The binder covers a mostly helical surface of a NIPSNAP domain-containing protein from Gammaproteobacteria, where aromatic and other nonpolar side chains lie among charged ones.

Target sequence: MMFEIRSYHYDPSKFAAYKKWAVDEAVPFLKANLNVVGFWLDDGSAVELTGSDPTPHKHGAANVTWIIKWESEADRDRGFEEVLGGEGWQDIWSRHPDADGYLQMEARFAEEI

Starting minibinder, 70 residues: GRRFVKVELASRRALDDGRAEVVFLLRDERGEPAPRPTIVYVPRNPDGRFDLLNAYQRASDVAVRLNAAQ

Computed backbone of the complex, before any changes:
Amino acid sequence: MMFEIRSYHYDPSKFAAYKKWAVDEAVPFLKANLNVVGFWLDDGSAVELTGSDPTPHKHGAANVTWIIKWESEADRDRGFEEVLGGEGWQDIWSRHPDADGYLQMEARFAEEI
Amino acid sequence: GRRFVKVELASRRALDDGRAEVVFLLRDERGEPAPRPTIVYVPRNPDGRFDLLNAYQRASDVAVRLNAAQ
């Protein structure tokens, strides 16, 4: 059992088009075909940054975050091949507004406690 | 022309320079692969894991560009 936590800094000037594509097409498809724990888009709220060293990320807070639950590394490999490599996803991806808009993408891997 | 509709992972291997080489076959509506494979290089973590989703996205962009060029 593992969790893949993805955080993106998508170009703010292109984010409205990204949100529309994500809401209308990508997220419903991903939720229907993968074990998506959640998919969150920045709502314009102020970021709260605190702690003993509140140094901001150079691109600010991530504006896209989503989490995928995998049963195993093998389940992840199969999920990519069957879902992200498949015709359904390729069709949706063909309408992505701008793949160059991903200024930075972070993937972290965690276990649930 | 041919329309590429699937992205298949053919192989992956670690490189000495800290990257992973990921090879994809782009398949058309009949299941036939493009004449040349699509090769993507992504960073590899110290623990050996790499961003496979990013690799698939980059291969998907190649398919989009090939389809648009026809």

The binder's helix lies against target Phe80, Leu84 and Trp93, while its first strand meets target Gly85 and Glu87. All structures and outcomes here are computed predictions, untested by experiment. Every swap changes a binder residue, and each variant is built on and compared with the current lead, initially the starting design.

## Variant 1

What does Arg36Glu do at a loop position with no stable target contact?

Prediction: The swap is neutral. Glutamate finds no partner either, which probably makes the charge reversal unimportant.

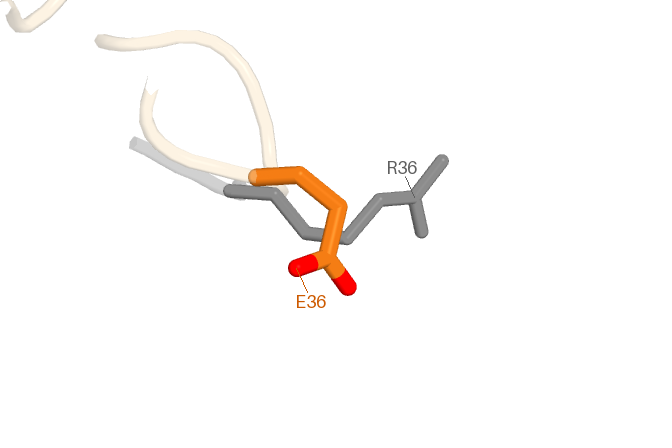
Arg36Glu, with the old side chain gray and the new orange; target residues, blue in close-ups, are too distant to appear. In every panel, a dashed line is a polar contact in that particular model; the text follows the consensus of the predictions, so the two can differ.

## Variant 2

Binder Lys6 touches target Glu87, Phe50 grazes target Arg76, and helix residue Leu53 nestles against target Arg6, Trp66, Phe80 and Leu84. How does Lys6Glu + Phe50Leu + Leu53Phe fare?

Prediction: It is tolerated, and the current lead stays. Phe53 keeps leucine's partners and adds target Glu4 and Ile68, suggesting room for a nonpolar ring.

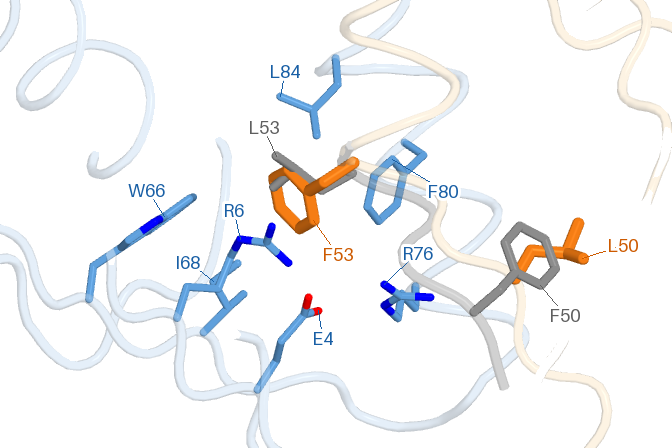
Leu53Phe + Phe50Leu beside target Trp66, Arg76 and Phe80.

## Variant 3

In the helix, Leu53 and Tyr56 share target Phe80 and Leu84, and Asn54 touches target Met105. What follows from Leu53Gln + Asn54Asp + Tyr56Ser?

Prediction: A large loss. The binder can no longer be placed reliably, probably because these polar replacements cover the nonpolar patch poorly.

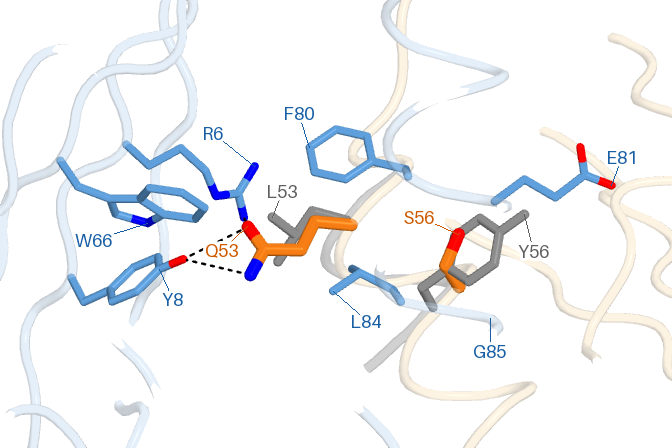
Leu53Gln + Tyr56Ser with target Trp66, Phe80 and Leu84.

## Variant 4

Val42, in the binder's third strand, has no lasting target contact. Does Val42Leu matter?

Prediction: It ranks about the same and is not kept. Leucine also stays out of the interface.

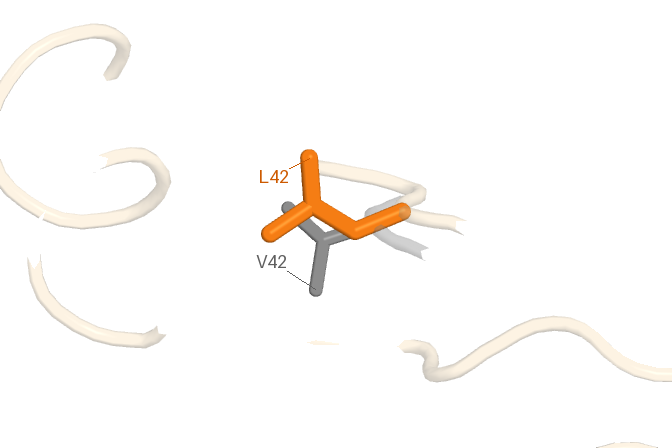
Val42Leu, with no target residue nearby.

## Variant 5

Binder Arg12 forms a salt bridge with target Asp77, Leu52 rests on target Phe80, and Asp61 brushes target Trp93 and Ala99. What about Arg12Tyr + Leu52Trp + Asp61Leu?

Prediction: It ranks far worse. Trp52 hydrogen-bonds to target Asp77 and Leu61 meets target Ala99, but Tyr12 disengages. The lost salt bridge may outweigh the additions.

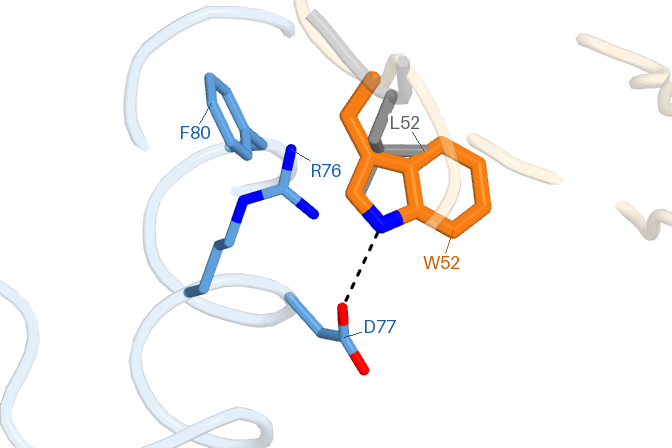
Leu52Trp near target Arg76, Asp77 and Phe80.

## Variant 6

Strand residue Val5 touches target Glu87, Leu53 occupies the nonpolar patch, and Gln57 lies on target Trp93. Where does Val5Leu + Leu53Phe + Gln57Val rank?

Prediction: Far worse, although all three positions keep their partners. Phe53 is tolerated in variant 2, so suspicion falls on the other swaps; valine, for instance, suits helices poorly.

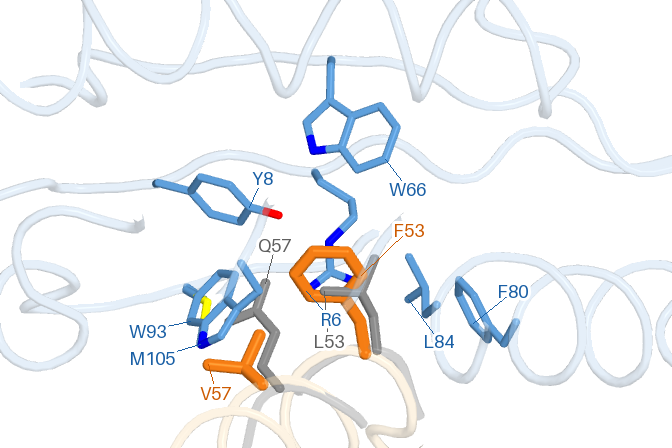
Leu53Phe + Gln57Val with target Trp66, Phe80 and Trp93.

## Variant 7

Binder Val7 pairs its backbone with target Gly85, Leu53 sits on the patch, and Ser60 hydrogen-bonds to target Gln90. What does Val7Gln + Leu53Phe + Ser60Asn bring?

Prediction: A loss. Gln7 keeps the backbone pairing and bonds to target Gln90, but Asn60 lacks serine's hydrogen bond, which new strand contacts may not make up for.

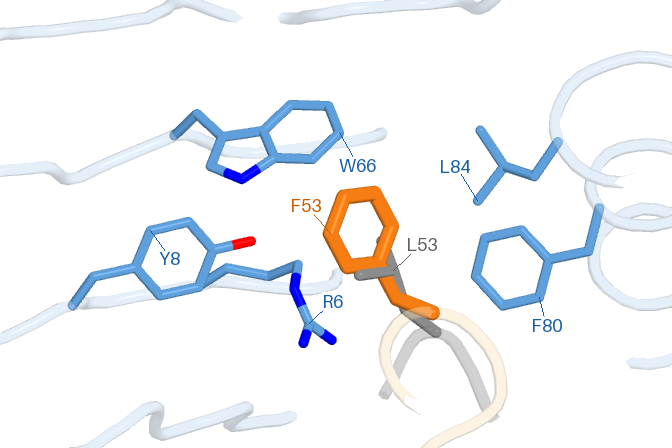
Leu53Phe among target Arg6, Trp66, Phe80 and Leu84.

## Variant 8

Binder Leu52 and Leu53 both press against target Phe80, while Asp61 skims target Trp93. How does Leu52Ile + Leu53Tyr + Asp61Ala compare?

Prediction: The combination is deleterious. These positions keep their partners, so the contacts give no clear explanation.

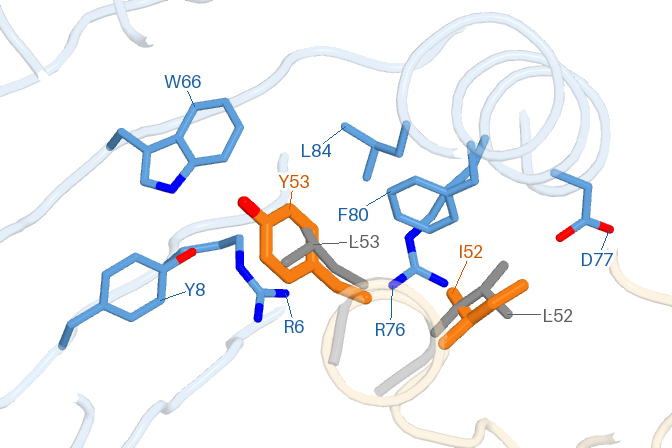
Leu53Tyr + Leu52Ile beside target Trp66, Phe80 and Leu84.

## Variant 9

Loop residue Arg49 forms a salt bridge with target Glu73, Leu52 touches target Phe80, and Ser60 bonds to target Gln90. What happens with Arg49Lys + Leu52Phe + Ser60Thr?

Prediction: It is strongly damaging. Lys49 preserves the bridge, but Thr60 loses the hydrogen bond. Bulk at position 52, also present in variant 5, could contribute.

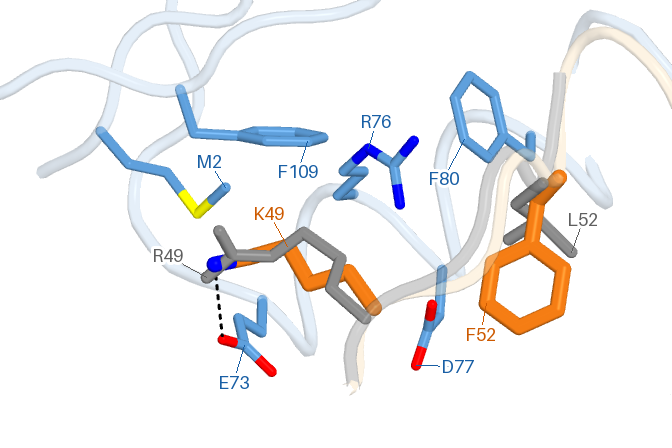
Arg49Lys + Leu52Phe near target Glu73, Phe80 and Phe109.

## Variant 10

Binder Val42 and loop residue Asp47 lack stable target contacts, and Asp61 only grazes target Trp93 and Ala99. What does Val42Leu + Asp47Ala + Asp61Ser do?

Prediction: It is beneficial and becomes the current lead. The small Ser61 hydrogen-bonds to target Trp93, and the Ser60 backbone to target Gln90. These bonds plausibly help, though Asp47Ala may too; Val42Leu alone is neutral.

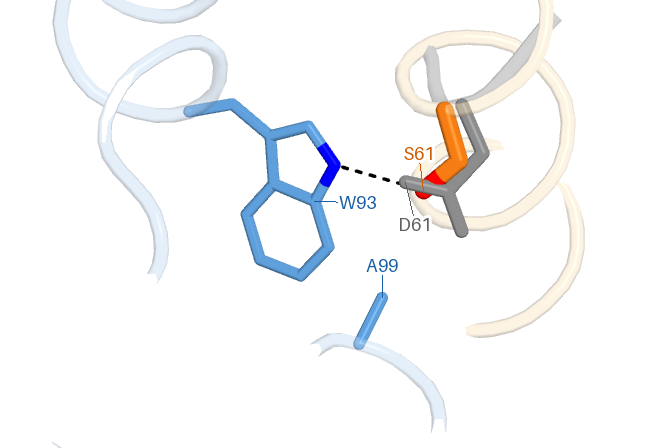
Asp61Ser beside target Trp93 and Ala99.

## Variant 11

Binder Arg49 pairs with target Glu73, Leu53 covers the patch, and Ala63 just reaches target Gln90. How does Arg49Gln + Leu53Ser + Ala63Arg fare?

Prediction: It ranks far worse. Arg63 hydrogen-bonds to target Gln90, but the binder shifts, Gln49 loses the salt bridge, and Ser53 retains only target Phe80. Those losses probably dominate.

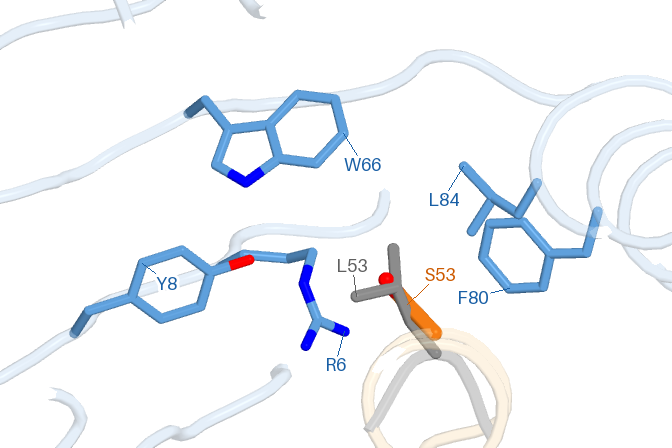
Leu53Ser with target Trp66, Phe80 and Leu84.

## Variant 12

Arg44 sits in a binder loop without a regular target partner. What comes of Arg44Met?

Prediction: A gain, carried forward in the current lead. Methionine makes no stable contact either, so interface contacts do not explain the result.

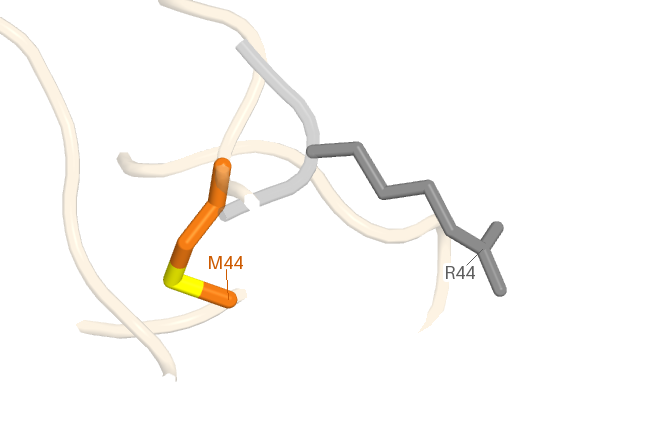
Arg44Met, with no target residue in range.

## Variant 13

Loop residue Asp51 forms a salt bridge with target Arg6, Leu53 covers the patch, and Ser61 bonds to target Trp93. What about Asp51Gln + Leu53His + Ser61Gly?

Prediction: The variant is expected to bind far worse. Gln51 reduces the bridge to a hydrogen bond, His53 brings polarity to the patch, and Gly61 gives up serine's bond. Each may contribute.

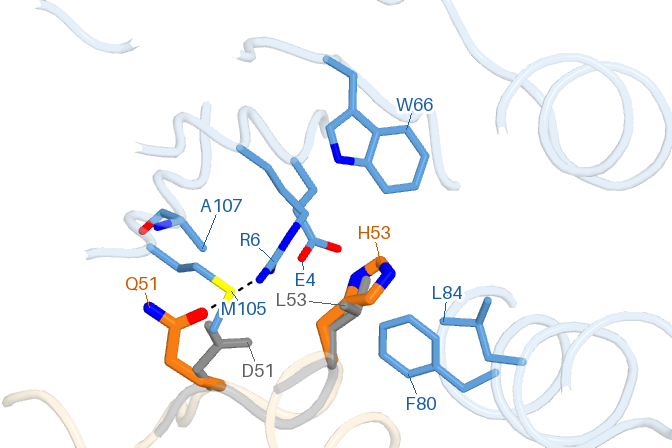
Leu53His + Asp51Gln near target Arg6, Trp66 and Phe80.

## Variant 14

On the helix, Arg58 and Val62 have no lasting target contact, and Ala63 brushes target Gln90. Where does Arg58Gln + Val62Ala + Ala63Arg rank?

Prediction: Better, making it the current lead. The long Arg63 hydrogen-bonds to both backbone and side chain of target Gln90. This likely helps when Arg49 and Leu53 remain, unlike in variant 11, although the swap is never tested alone.

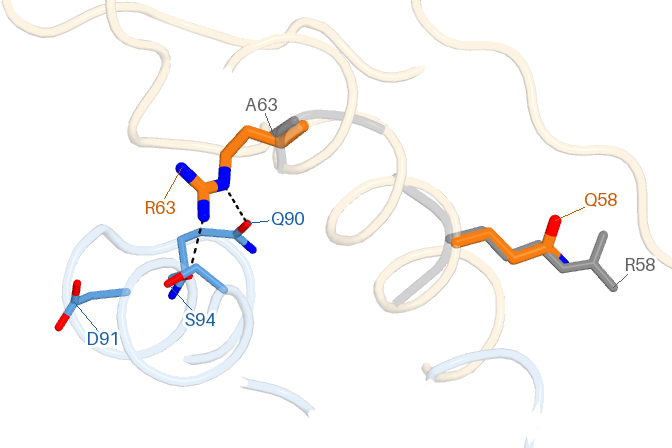
Ala63Arg + Arg58Gln with target Gln90, Asp91 and Ser94.

## Variant 15

Binder Val5 touches target Glu87, Val7 meets target Gly85 and Gln90, and Arg49 pairs with target Glu73. What does Val5Leu + Val7Leu + Arg49Lys bring?

Prediction: A large loss. The salt bridge survives and the strand gains backbone bonds, but target Gln90 loses its contact with position 7 and its hydrogen bonds to Arg63. The longer leucines may disturb that region; Arg49Lys, shared with variant 9, is also suspect.

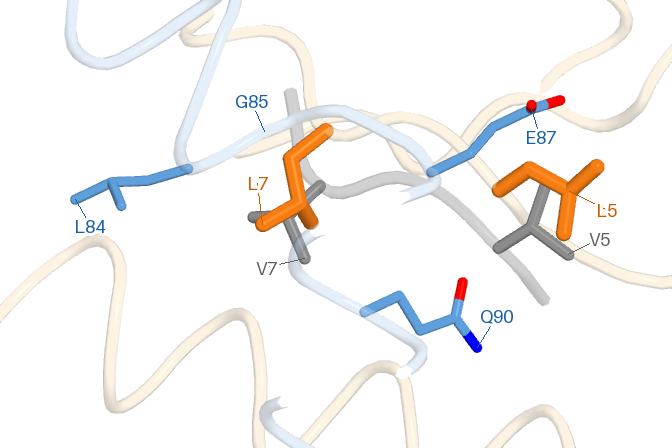
Val5Leu + Val7Leu beside target Gly85, Glu87 and Gln90.

## Variant 16

Helix residue Arg63 hydrogen-bonds to target Gln90. What follows from Arg63Pro?

Prediction: The swap is highly deleterious. Proline loses contact with target Gln90 and, lacking a backbone amide hydrogen, probably strains the helix too.

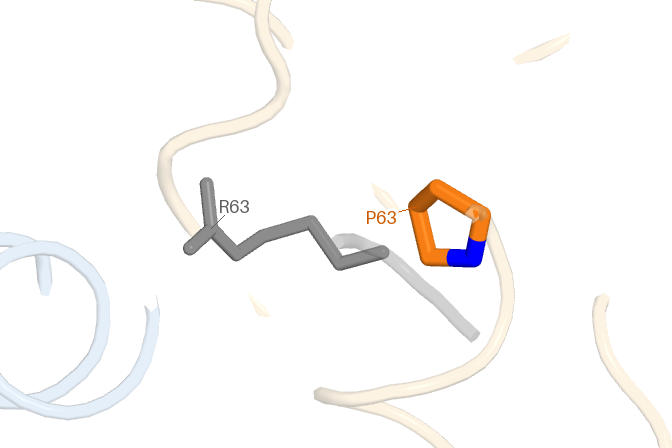
Arg63Pro, with the old binder laid onto the new pose and no target residue near enough to draw.

## What this target wants

The best design is variant 14, which ranks far better than the start and has a confidently predicted interface. It carries Val42Leu + Arg44Met + Asp47Ala + Arg58Gln + Asp61Ser + Val62Ala + Ala63Arg.

Final sequence: GRRFVKVELASRRALDDGRAEVVFLLRDERGEPAPRPTIVYLPMNPAGRFDLLNAYQQASSARVRLNAAQ

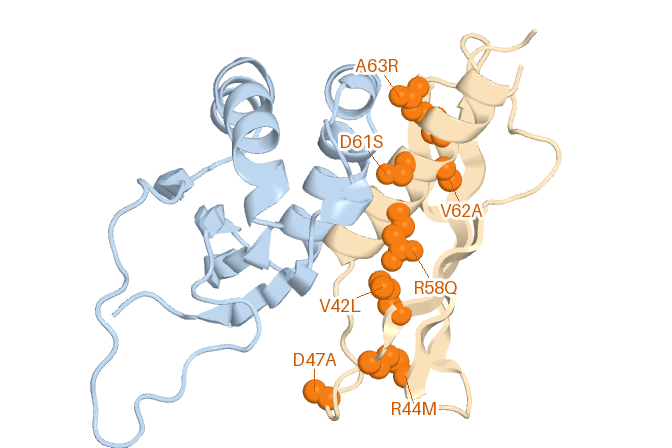
The final complex, with the target pale blue, the binder pale orange and side chains that differ from the start as orange spheres.

The predictions favor a nonpolar core, with binder Leu52, Leu53 and Tyr56 around target Phe80; position 53 can also accept phenylalanine. Beside it, they favor salt bridges from binder Arg12, Arg49 and Asp51 to target Asp77, Glu73 and Arg6, respectively. Along the helix, they favor small hydrogen-bonding serines at 60 and 61 and a long arginine at 63, facing target Gln90 and Trp93. In the strand, valines at 5 and 7 are preferred, and away from the interface, methionine at 44.

The predictions argue against polar side chains at binder position 53, aromatic bulk at 52, broken salt bridges and proline at 63. Of these warnings, only the last rests on an isolated swap; the others are inferred from combinations.